The target is a YciI family protein from Actinomycetes, possibly a single domain of it. The binding site spans a largely hydrophobic helical surface and the loops and strand beside it.

Target sequence: MADARTPSLLREDYWLVLSRPLPSTTAADIAALVDEHLAWLLVLESDGKILMSGPFLEGPAVGPGSGITVLRADSAEEASRLASQDPFVVAGLRTFDTYRWQLNEGSIGITVSLGTGTYTWH

The binder is an antibody Fv, with its heavy chain (HC) and light chain (LC) each numbered sequentially.

Starting design: VH: EVKLVESGGGLVQPGGSLKLSCATSGFPFRLFDLYWVRQNSEKRLEWVAFIYNKDDDTFYADIVKGRFTISRDNAKNTLYLQMSRLKSEDTAMYYCTRTFDLDWLLPDGFAFISDWGQGTLVTVSA VL: DIQMTQTTSSLSASLGDRVTISCRASQDISKYLNWYQQKPDGTVKLLIFYADNLHSGVPSRFSGSGSGTDYSLTISNLEQEDIATYFCQQDVSLPLTFGGGTKLEIL

Modelled complex:
């Protein structure tokens, strides 16, 4: 068996959740549930389920509540179950599609200051 | 339920100092930008200071610049306003406010004050 | 600085009336305008954001309109609880500025 440490791309698999608003969804609808939505995201983050998450700010298909959440999940079914608990989805304000997404390239810089317990994103 | 509770107001002589506190609950404090807004005796509302969700980005109204310092403690979910060299025109009800910046949810990128505290009265009088 | 003007400082109306409160900006603010209600006890709440979006929990008898420099808040079917002072506020640039307020009284 070849050395499993042979250099290659990272090949870490995640589940990307692409969220889109319904045509009827308004800014007011989204604003009304922001606090609940953020609480849901922060629970998932603290449980280690989120790699990263954020909205689309510009581009095609940008709308109220649009964006991406990248999940650590064992299956498409688990990813869909987690995503379906989103207060925006429960309220019928947005829908989502899931994709098995492979992280291969990138660089992430973080400086951790041990004495102060702080960090800096690079 | 979002709550913003101001404290630390009171009577102070001109040239004096006060530190206002705003204890918050019911929302993930570290993710939100916050303002101090005051209402003077003529009932006019004036923006005082703004702090991003991080401590290093602050902005001040010209009339308080150099005298007031806005700060936040994300571990305690508390906003502060350190006021020094107080003047009679600083007499006002001081409101702690939470701002929704909806750039991350909405395409047009606008903000508004979503929640106001009950206020704490500062009176600057000889 | 962008100046916000509410020329009517006080307004009296009867229950069930329709009232309109005006707000003018010293320059085009592109609908970056919010409306707040301050009750007599000093409590302040958001009513309308981005000129015409009704905030959650605000009765549908409230509405906002306008563009450019001229904006309005309309209250239809006036109720006793609408006794308050109404402030407009621009959100285009710092310093954030407010109108002088319009105090609504019910006869």
């Amino acid at each position: 068996m070849a050395d499993a440490r042979t250099p290659s791309l990272l090949r870490e698999d995640y589940w990307l959740v692409l969220s889109r608003p319904l045509p009827s969804t308004t800014a007011a609808d989204i604003a009304a549930l922001v606090d609940e939505h953020l609480a849901w995201l922060l629970v998932l983050e603290s449980d280690g389920k989120i790699l990263m998450s954020g909205p689309f700010l510009e581009g095609p298909a940008v709308g109220p509540g649009s964006g991406i959440t990248v999940l650590r999940a064992d299956s498409a079914e688990e990813a869909s179950r987690l995503a379906s608990q989103d207060p925006f989805v429960v309220a019928g304000l947005r829908t989502f599609d899931t994709y098995r997404w492979q992280l291969n390239e990138g660089s992430i810089g973080i400086t951790v200051s041990l004495g102060t317990g702080t960090y800096t994103w690079h | 339920e979002v709550k913003l509770v101001e404290s630390g107001g009171g009577l102070v002589q001109p040239g004096g100092s006060l530190k206002l506190s705003c204890a918050t609950s019911g929302f993930p404090f570290r993710l939100f930008d916050l303002y101090w807004v005051r209402q003077n005796s003529e009932k006019r509302l004036e923006w005082v200071a703004f702090i991003y969700n991080k401590d290093d980005d602050t902005f001040y109204a010209d009339i308080v610049k150099g005298r007031f310092t806005i700060s936040r403690d994300n571990a305690k979910n508390t906003l502060y306003l350190q006021m020094s060299r107080l003047k009679s025109e600083d007499t006002a009800m001081y409101y702690c406010t939470r701002t929704f910046d909806l750039d991350w949810l909405l395409p047009d990128g606008f903000a508004f004050i979503s929640d106001w505290g009950q206020g704490t009265l500062v009176t600057v009088s000889a | 600085d962008i100046q916000m003007t509410q020329t009517t400082s006080s307004l009296s109306a009867s229950l069930g009336d329709r009232v309109t409160i005006s707000c003018r900006a010293s320059q085009d603010i592109s609908k970056y305008l919010n409306w707040y209600q301050q009750k007599p006890d000093g409590t302040v709440k958001l009513l309308i954001f981005y000129a015409d979006n009704l905030h959650s929990g605000v009765p549908s008898r409230f509405s906002g309109s306008g563009s450019g420099t001229d904006y309005s808040l309309t209250i239809s079917n006036l109720e006793q609880e609408d006794i308050a002072t109404y402030f407009c506020q621009q959100d285009v640039s710092l310093p954030l500025t407010f109108g002088g307020g319009t105090k609504l009284e019910i006869l």

All structures and binding effects here are model predictions, and experiments might show something different. Each round makes substitutions in the parent, the best design so far.

## Round 1: HC 98 and 107

Do HC p.Arg98Asn and p.Pro107Phe weaken the interaction with the target?

Result: Yes, the predicted interaction is far weaker, and the parent stays.

In the parent, HC Arg98 forms a salt bridge with target Asp35, and HC Pro107 grazes target Leu57 and Val62. The variant cannot be placed reliably, so its contacts are unknown. The lost charge, the added bulk or both could be responsible.

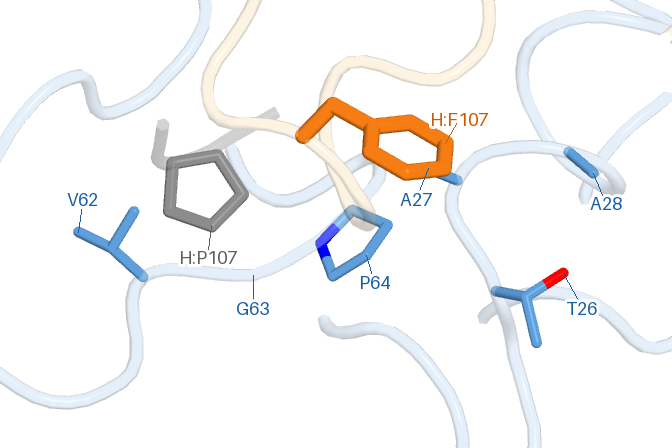
HC p.Pro107Phe, overlaid on the parent's pose, with the old side chain gray, the new one orange and target residues, including Ala27 and Val62, blue. Each close-up shows one of several predicted models, with close polar atoms joined by dashes; the description keeps to bonds found in a majority of the models.

## Round 2: HC 28 and 110

Can HC p.Pro28Phe and p.Phe110Ile be regarded as beneficial?

Result: Yes, they benefit predicted binding, and both carry forward.

HC Pro28 rests against target Leu38 and Leu42. Phenylalanine keeps both and adds Ala39, plausibly covering more of this nonpolar helix face. HC 110 only brushes target Ala27 before and after, so Phe28 is the likelier contributor, though it is not tested alone.

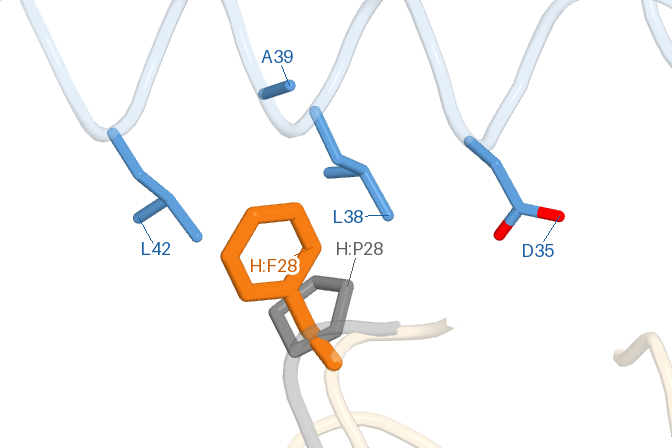
HC p.Pro28Phe with target Leu38, Ala39 and Leu42.

## Round 3: HC 52 and 100

Is the variant with HC p.Tyr52Lys and p.Phe100Val better, worse or tied?

Result: About tied in the prediction, so the parent stays.

Valine gives up the packing of HC Phe100 against target Ala31 and Val34, and HC Leu105 also loses Val34. HC Leu102 picks up Ala31, perhaps compensating. HC 52 has no stable target contact either way.

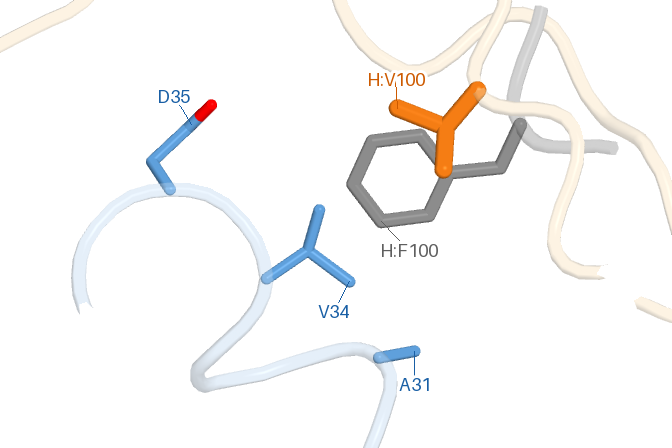
HC p.Phe100Val with target Ala31, Val34 and Asp35.

## Round 4: LC 32 and 53

Is binding increased, decreased or unchanged by LC p.Tyr32Lys and p.Asn53Gln?

Result: Predicted binding is increased, and both are kept.

LC Asn53 skims target Ala27 and Ala28, and the longer glutamine also reaches lightly to Thr26. LC 32 makes no lasting contact in either form. The amide's extra reach may help, but such faint contacts hardly explain the gain.

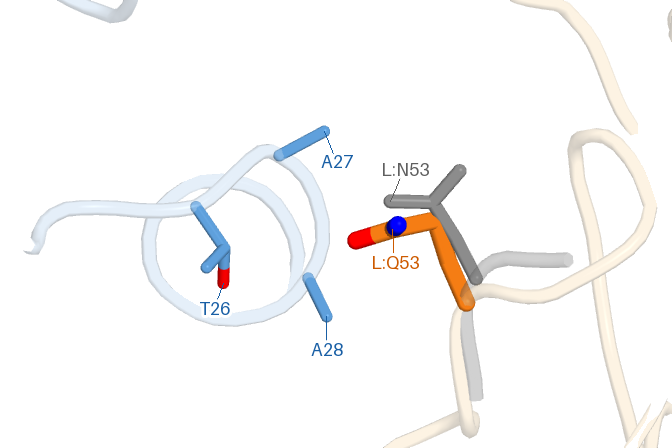
LC p.Asn53Gln with target Thr26, Ala27 and Ala28.

## Round 5: HC 28 and 100

Do HC p.Phe28Trp and p.Phe100Trp weaken or strengthen the association?

Result: They greatly weaken the modelled association and are dropped.

HC Trp28 holds target Leu42 but loses Leu38 and Ala39, while HC Trp100 meets target Ala31 and Val34 just as phenylalanine does. A larger ring need not cover more surface, and at HC 28 it may fit the helix poorly.

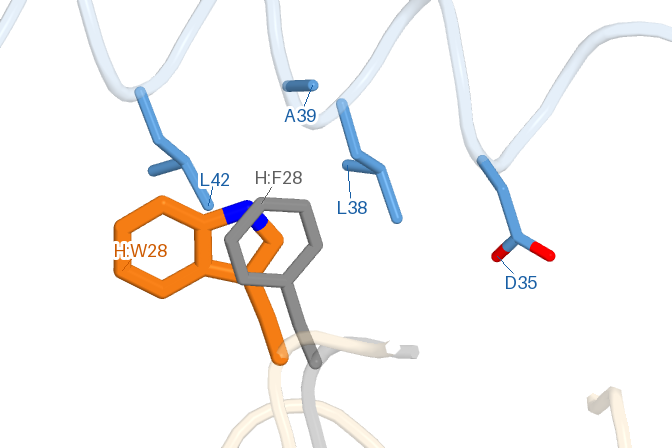
HC p.Phe28Trp with target Leu38, Ala39 and Leu42.

## Round 6: HC 28, 100 and 104, LC 56

Is binding diminished by HC p.Phe28Met, p.Phe100Glu and p.Trp104Phe with LC p.Ser56Val?

Result: Yes, predicted binding is sharply diminished. The parent stays.

HC Glu100 replaces nonpolar packing with a negative charge near target Asp35, which probably repels it. HC Met28 loses target Leu38, and HC 104 trades target Val34 for Pro55. LC 56 still meets target Ala32. New contacts from HC Leu102 and LC Gln53 apparently cannot compensate.

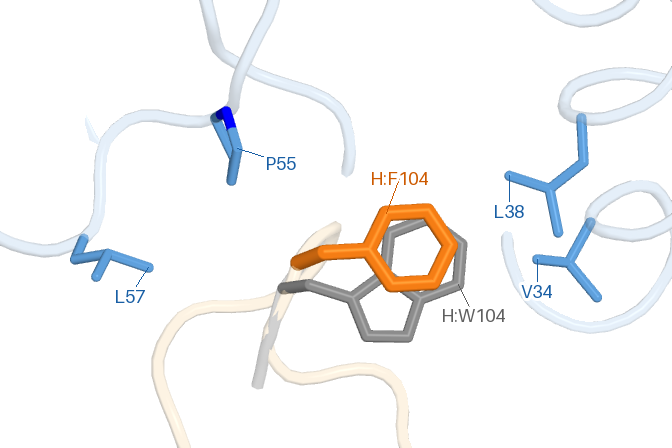
HC p.Trp104Phe with target Val34, Leu38 and Pro55.

## Round 7: HC 34, 99 and 113, LC 96

Do HC p.Leu34Met, p.Thr99Phe and p.Ile113Leu with LC p.Leu96Ile weaken the interaction?

Result: No, the computed interaction tightens, and all carry forward.

None of these positions steadily touches the target, before or after. Elsewhere, HC Leu102 gains target Ala31 and HC Leu106 gains target Ile30. Repacking within the antibody may shift their loop, CDR-H3.

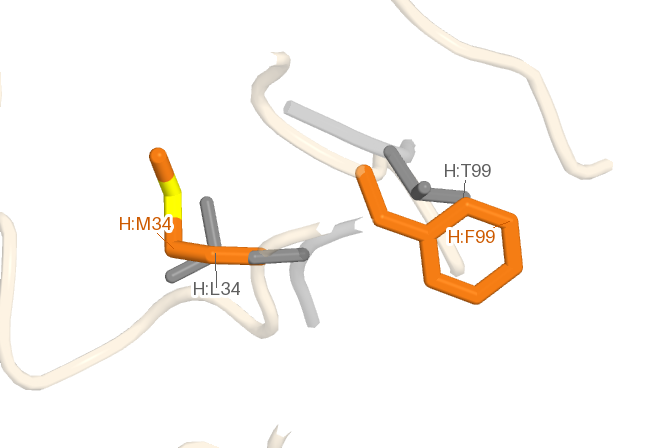
HC p.Leu34Met and p.Thr99Phe, with no target residue near enough to draw.

## Round 8: HC 56, 100 and 106, LC 94

Are HC p.Asp56Gly, p.Phe100Val and p.Leu106Met with LC p.Leu94Glu beneficial for engaging the target?

Result: Yes, they are predicted to be beneficial, and all enter the parent.

HC Met106 keeps leucine's contacts with target Ala27, Ile30 and Pro64. HC 100 and Trp104 lose target Val34, and target Ala31 passes from HC Leu102 to LC Phe49. HC Pro107 now settles against target Leu57 and Val62, suggesting that CDR-H3 reseats. HC 56 and LC 94 make no stable contact. Val100 also appears in round 3's tie, so it may simply be tolerated.

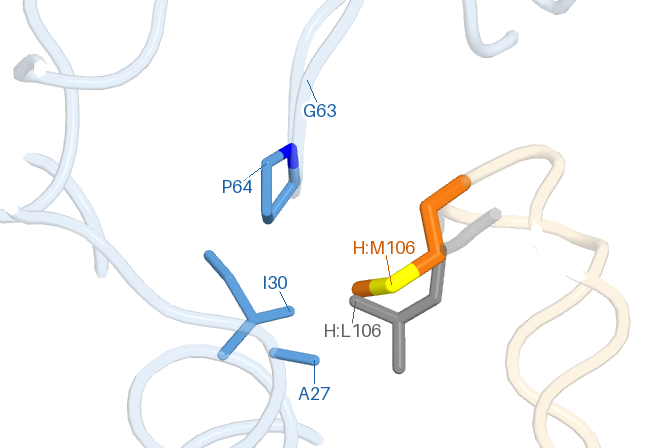
HC p.Leu106Met with target Ala27, Ile30 and Pro64.

## Round 9: HC 107 and 110

Better, worse or a tie: which describes HC p.Pro107Phe with p.Ile110Pro?

Result: Worse, by prediction, and neither is kept.

HC Phe107 retains target Leu57 but exchanges Val62 for Glu58, a less natural partner for a nonpolar ring. HC 110 still grazes target Ala27, while LC Gln53 loses its packing there. Relocating a rigid proline may also distort CDR-H3.

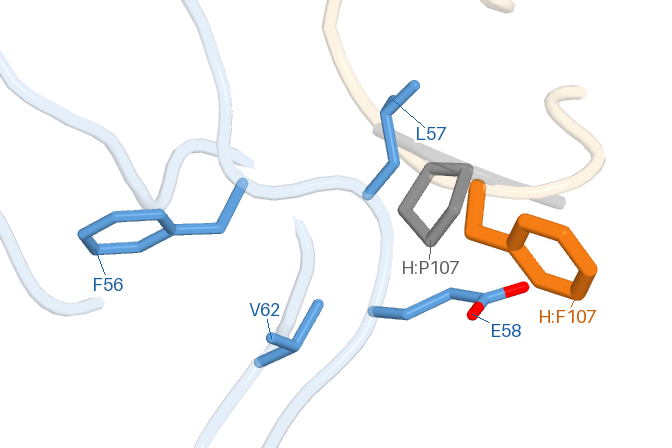
HC p.Pro107Phe with target Leu57, Glu58 and Val62.

## Round 10: HC 27, 102, 105 and 110

Do HC p.Phe27Trp, p.Leu102Pro, p.Leu105His and p.Ile110Tyr strengthen or weaken the association?

Result: They severely weaken the predicted association. The parent stays.

HC Leu105 nestles against target Ile30 and Phe88, and its backbone hydrogen-bonds to that of target Gly65. The more polar histidine merely brushes Ile30. HC Pro102 loses leucine's light contacts, and HC Trp104, Met106 and Pro107 all shed packing, suggesting a dislodged loop. HC Tyr110 does press closer to target Ala27, while HC 27 still skims target Asp35.

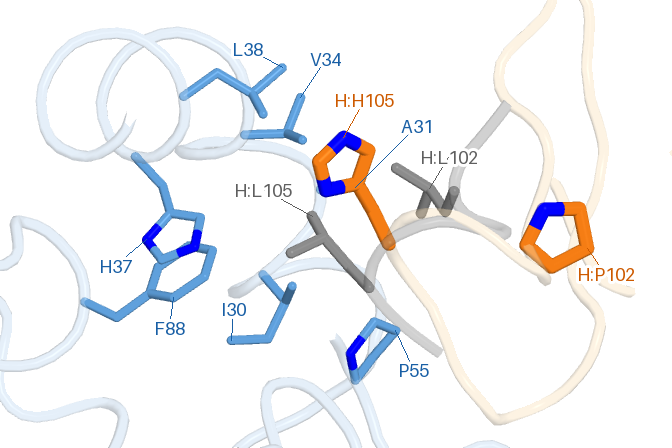
HC p.Leu105His and p.Leu102Pro with target Ile30, Ala31, Val34 and Phe88.

## Round 11: HC 30, 102, 103 and 105

Is binding diminished with HC p.Arg30Tyr, p.Leu102Ile, p.Asp103Lys and p.Leu105His?

Result: Yes, modelled binding is greatly diminished, and all are discarded.

HC His105 again loses leucine's packing and hydrogen bond, now only grazing target Gly63 and Pro64. HC Met106 loses target Ile30, although HC Trp104 gains target Pro55. The other substituted positions touch lightly throughout. Histidine is the shared suspect in these two rounds, though neither isolates it.

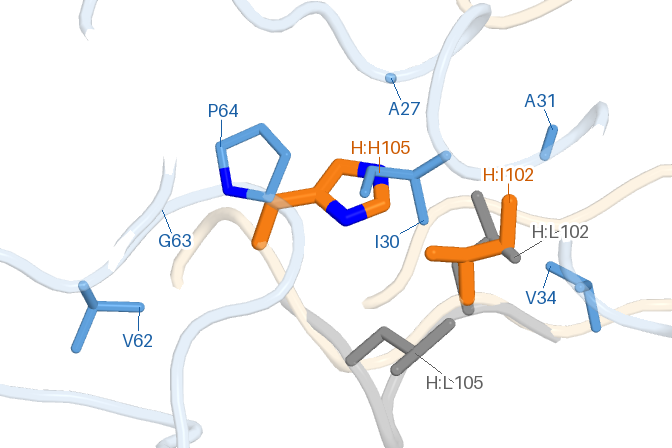
HC p.Leu105His and p.Leu102Ile, with the parent overlaid on the new pose, beside target Ile30, Gly63 and Pro64.

## Round 12: HC 28 and 107, LC 49

Do HC p.Phe28Leu and p.Pro107Ala with LC p.Phe49Asn weaken the interaction?

Result: Yes, the computed interaction is much weaker. The parent stays.

Each side chain shrinks. HC Leu28 keeps only target Leu38, and HC Ala107 only target Leu57. LC Phe49 covers target Ala27, Ala28 and Ala31, whereas asparagine scarcely reaches Ala28. LC Gln53 also loses Ala27 and a hydrogen bond to Ala28's backbone. These losses probably outweigh new packing elsewhere in CDR-H3.

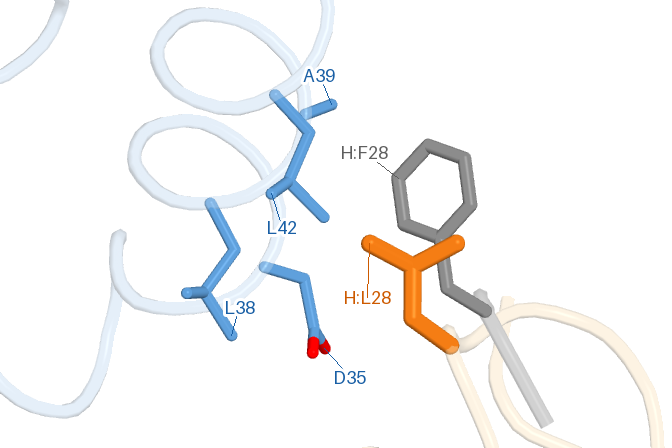
HC p.Phe28Leu with target Leu38, Ala39 and Leu42.

## Round 13: HC 31 and 103, LC 49

Can HC p.Leu31Ala and p.Asp103His with LC p.Phe49Tyr be considered beneficial?

Result: No, they are predicted to be highly detrimental and are dropped.

HC Leu31 lies against target Leu38 and Leu42, but alanine only skims Leu38. LC Tyr49 keeps just target Ala28, perhaps because its hydroxyl suits the alanine patch poorly. HC 103 remains peripheral. HC Phe28 also loses target Ala39, and LC Gln53 repeats its losses from round 12.

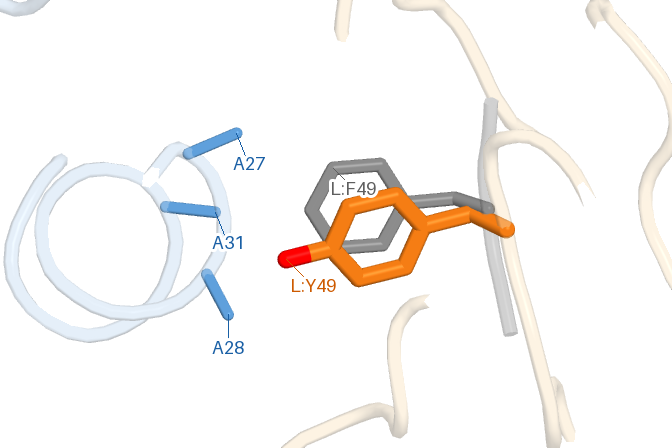
LC p.Phe49Tyr with target Ala27, Ala28 and Ala31.

## Round 14: HC 53, 108 and 109

Do HC p.Asn53Tyr, p.Asp108Gly and p.Gly109Ser leave binding increased, decreased or unchanged?

Result: Predicted binding is increased, and all are kept.

None of these positions has a lasting target contact, before or after, although HC Leu102 regains target Ala31. That contact also appears in poorer variants, so the gain remains unexplained.

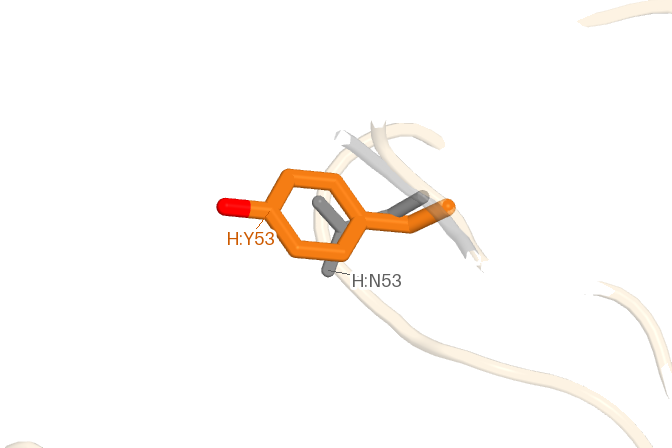
HC p.Asn53Tyr, with no target residue near enough to draw.

## What does this target want?

The round 14 variant is the best overall, with a confidently modelled interface and far better predicted binding than the start.

Final design: VH: EVKLVESGGGLVQPGGSLKLSCATSGFFFRLFDMYWVRQNSEKRLEWVAFIYYKDGDTFYADIVKGRFTISRDNAKNTLYLQMSRLKSEDTAMYYCTRFVDLDWLMPGSIAFLSDWGQGTLVTVSA VL: DIQMTQTTSSLSASLGDRVTISCRASQDISKKLNWYQQKPDGTVKLLIFYADQLHSGVPSRFSGSGSGTDYSLTISNLEQEDIATYFCQQDVSEPITFGGGTKLEIL

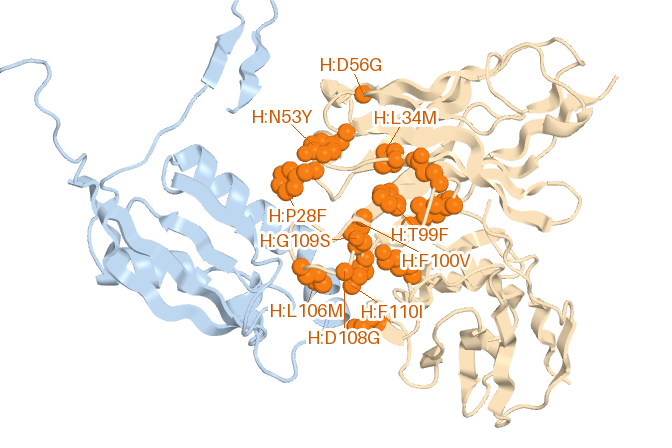
The final complex, with the target pale blue, the binder pale orange and side chains that differ from the start as orange spheres.

The predictions favor closely fitted nonpolar side chains, though every preference is inferred from grouped substitutions. Around target Leu38 and Leu42, they favor phenylalanine at HC 28 and leucine at HC 31, supported by the aromatic HC Phe32 and Trp104. In CDR-H3, they favor Leu105 against target Ile30 and Phe88, methionine or leucine at 106, and Pro107 against target Leu57 and Val62.

Target Ala27 and Ala28 suit the plain ring of LC Phe49 and the amide of LC Gln53, which hydrogen-bonds to their backbone. Target Asp35 pairs with the positive HC Arg98.

The predictions disfavor removing that arginine or placing an acid at HC 100, near target Asp35. They also argue against histidine at HC 105, polar groups at LC 49, trimming HC Leu31, and larger or smaller replacements for HC Phe28 and Pro107.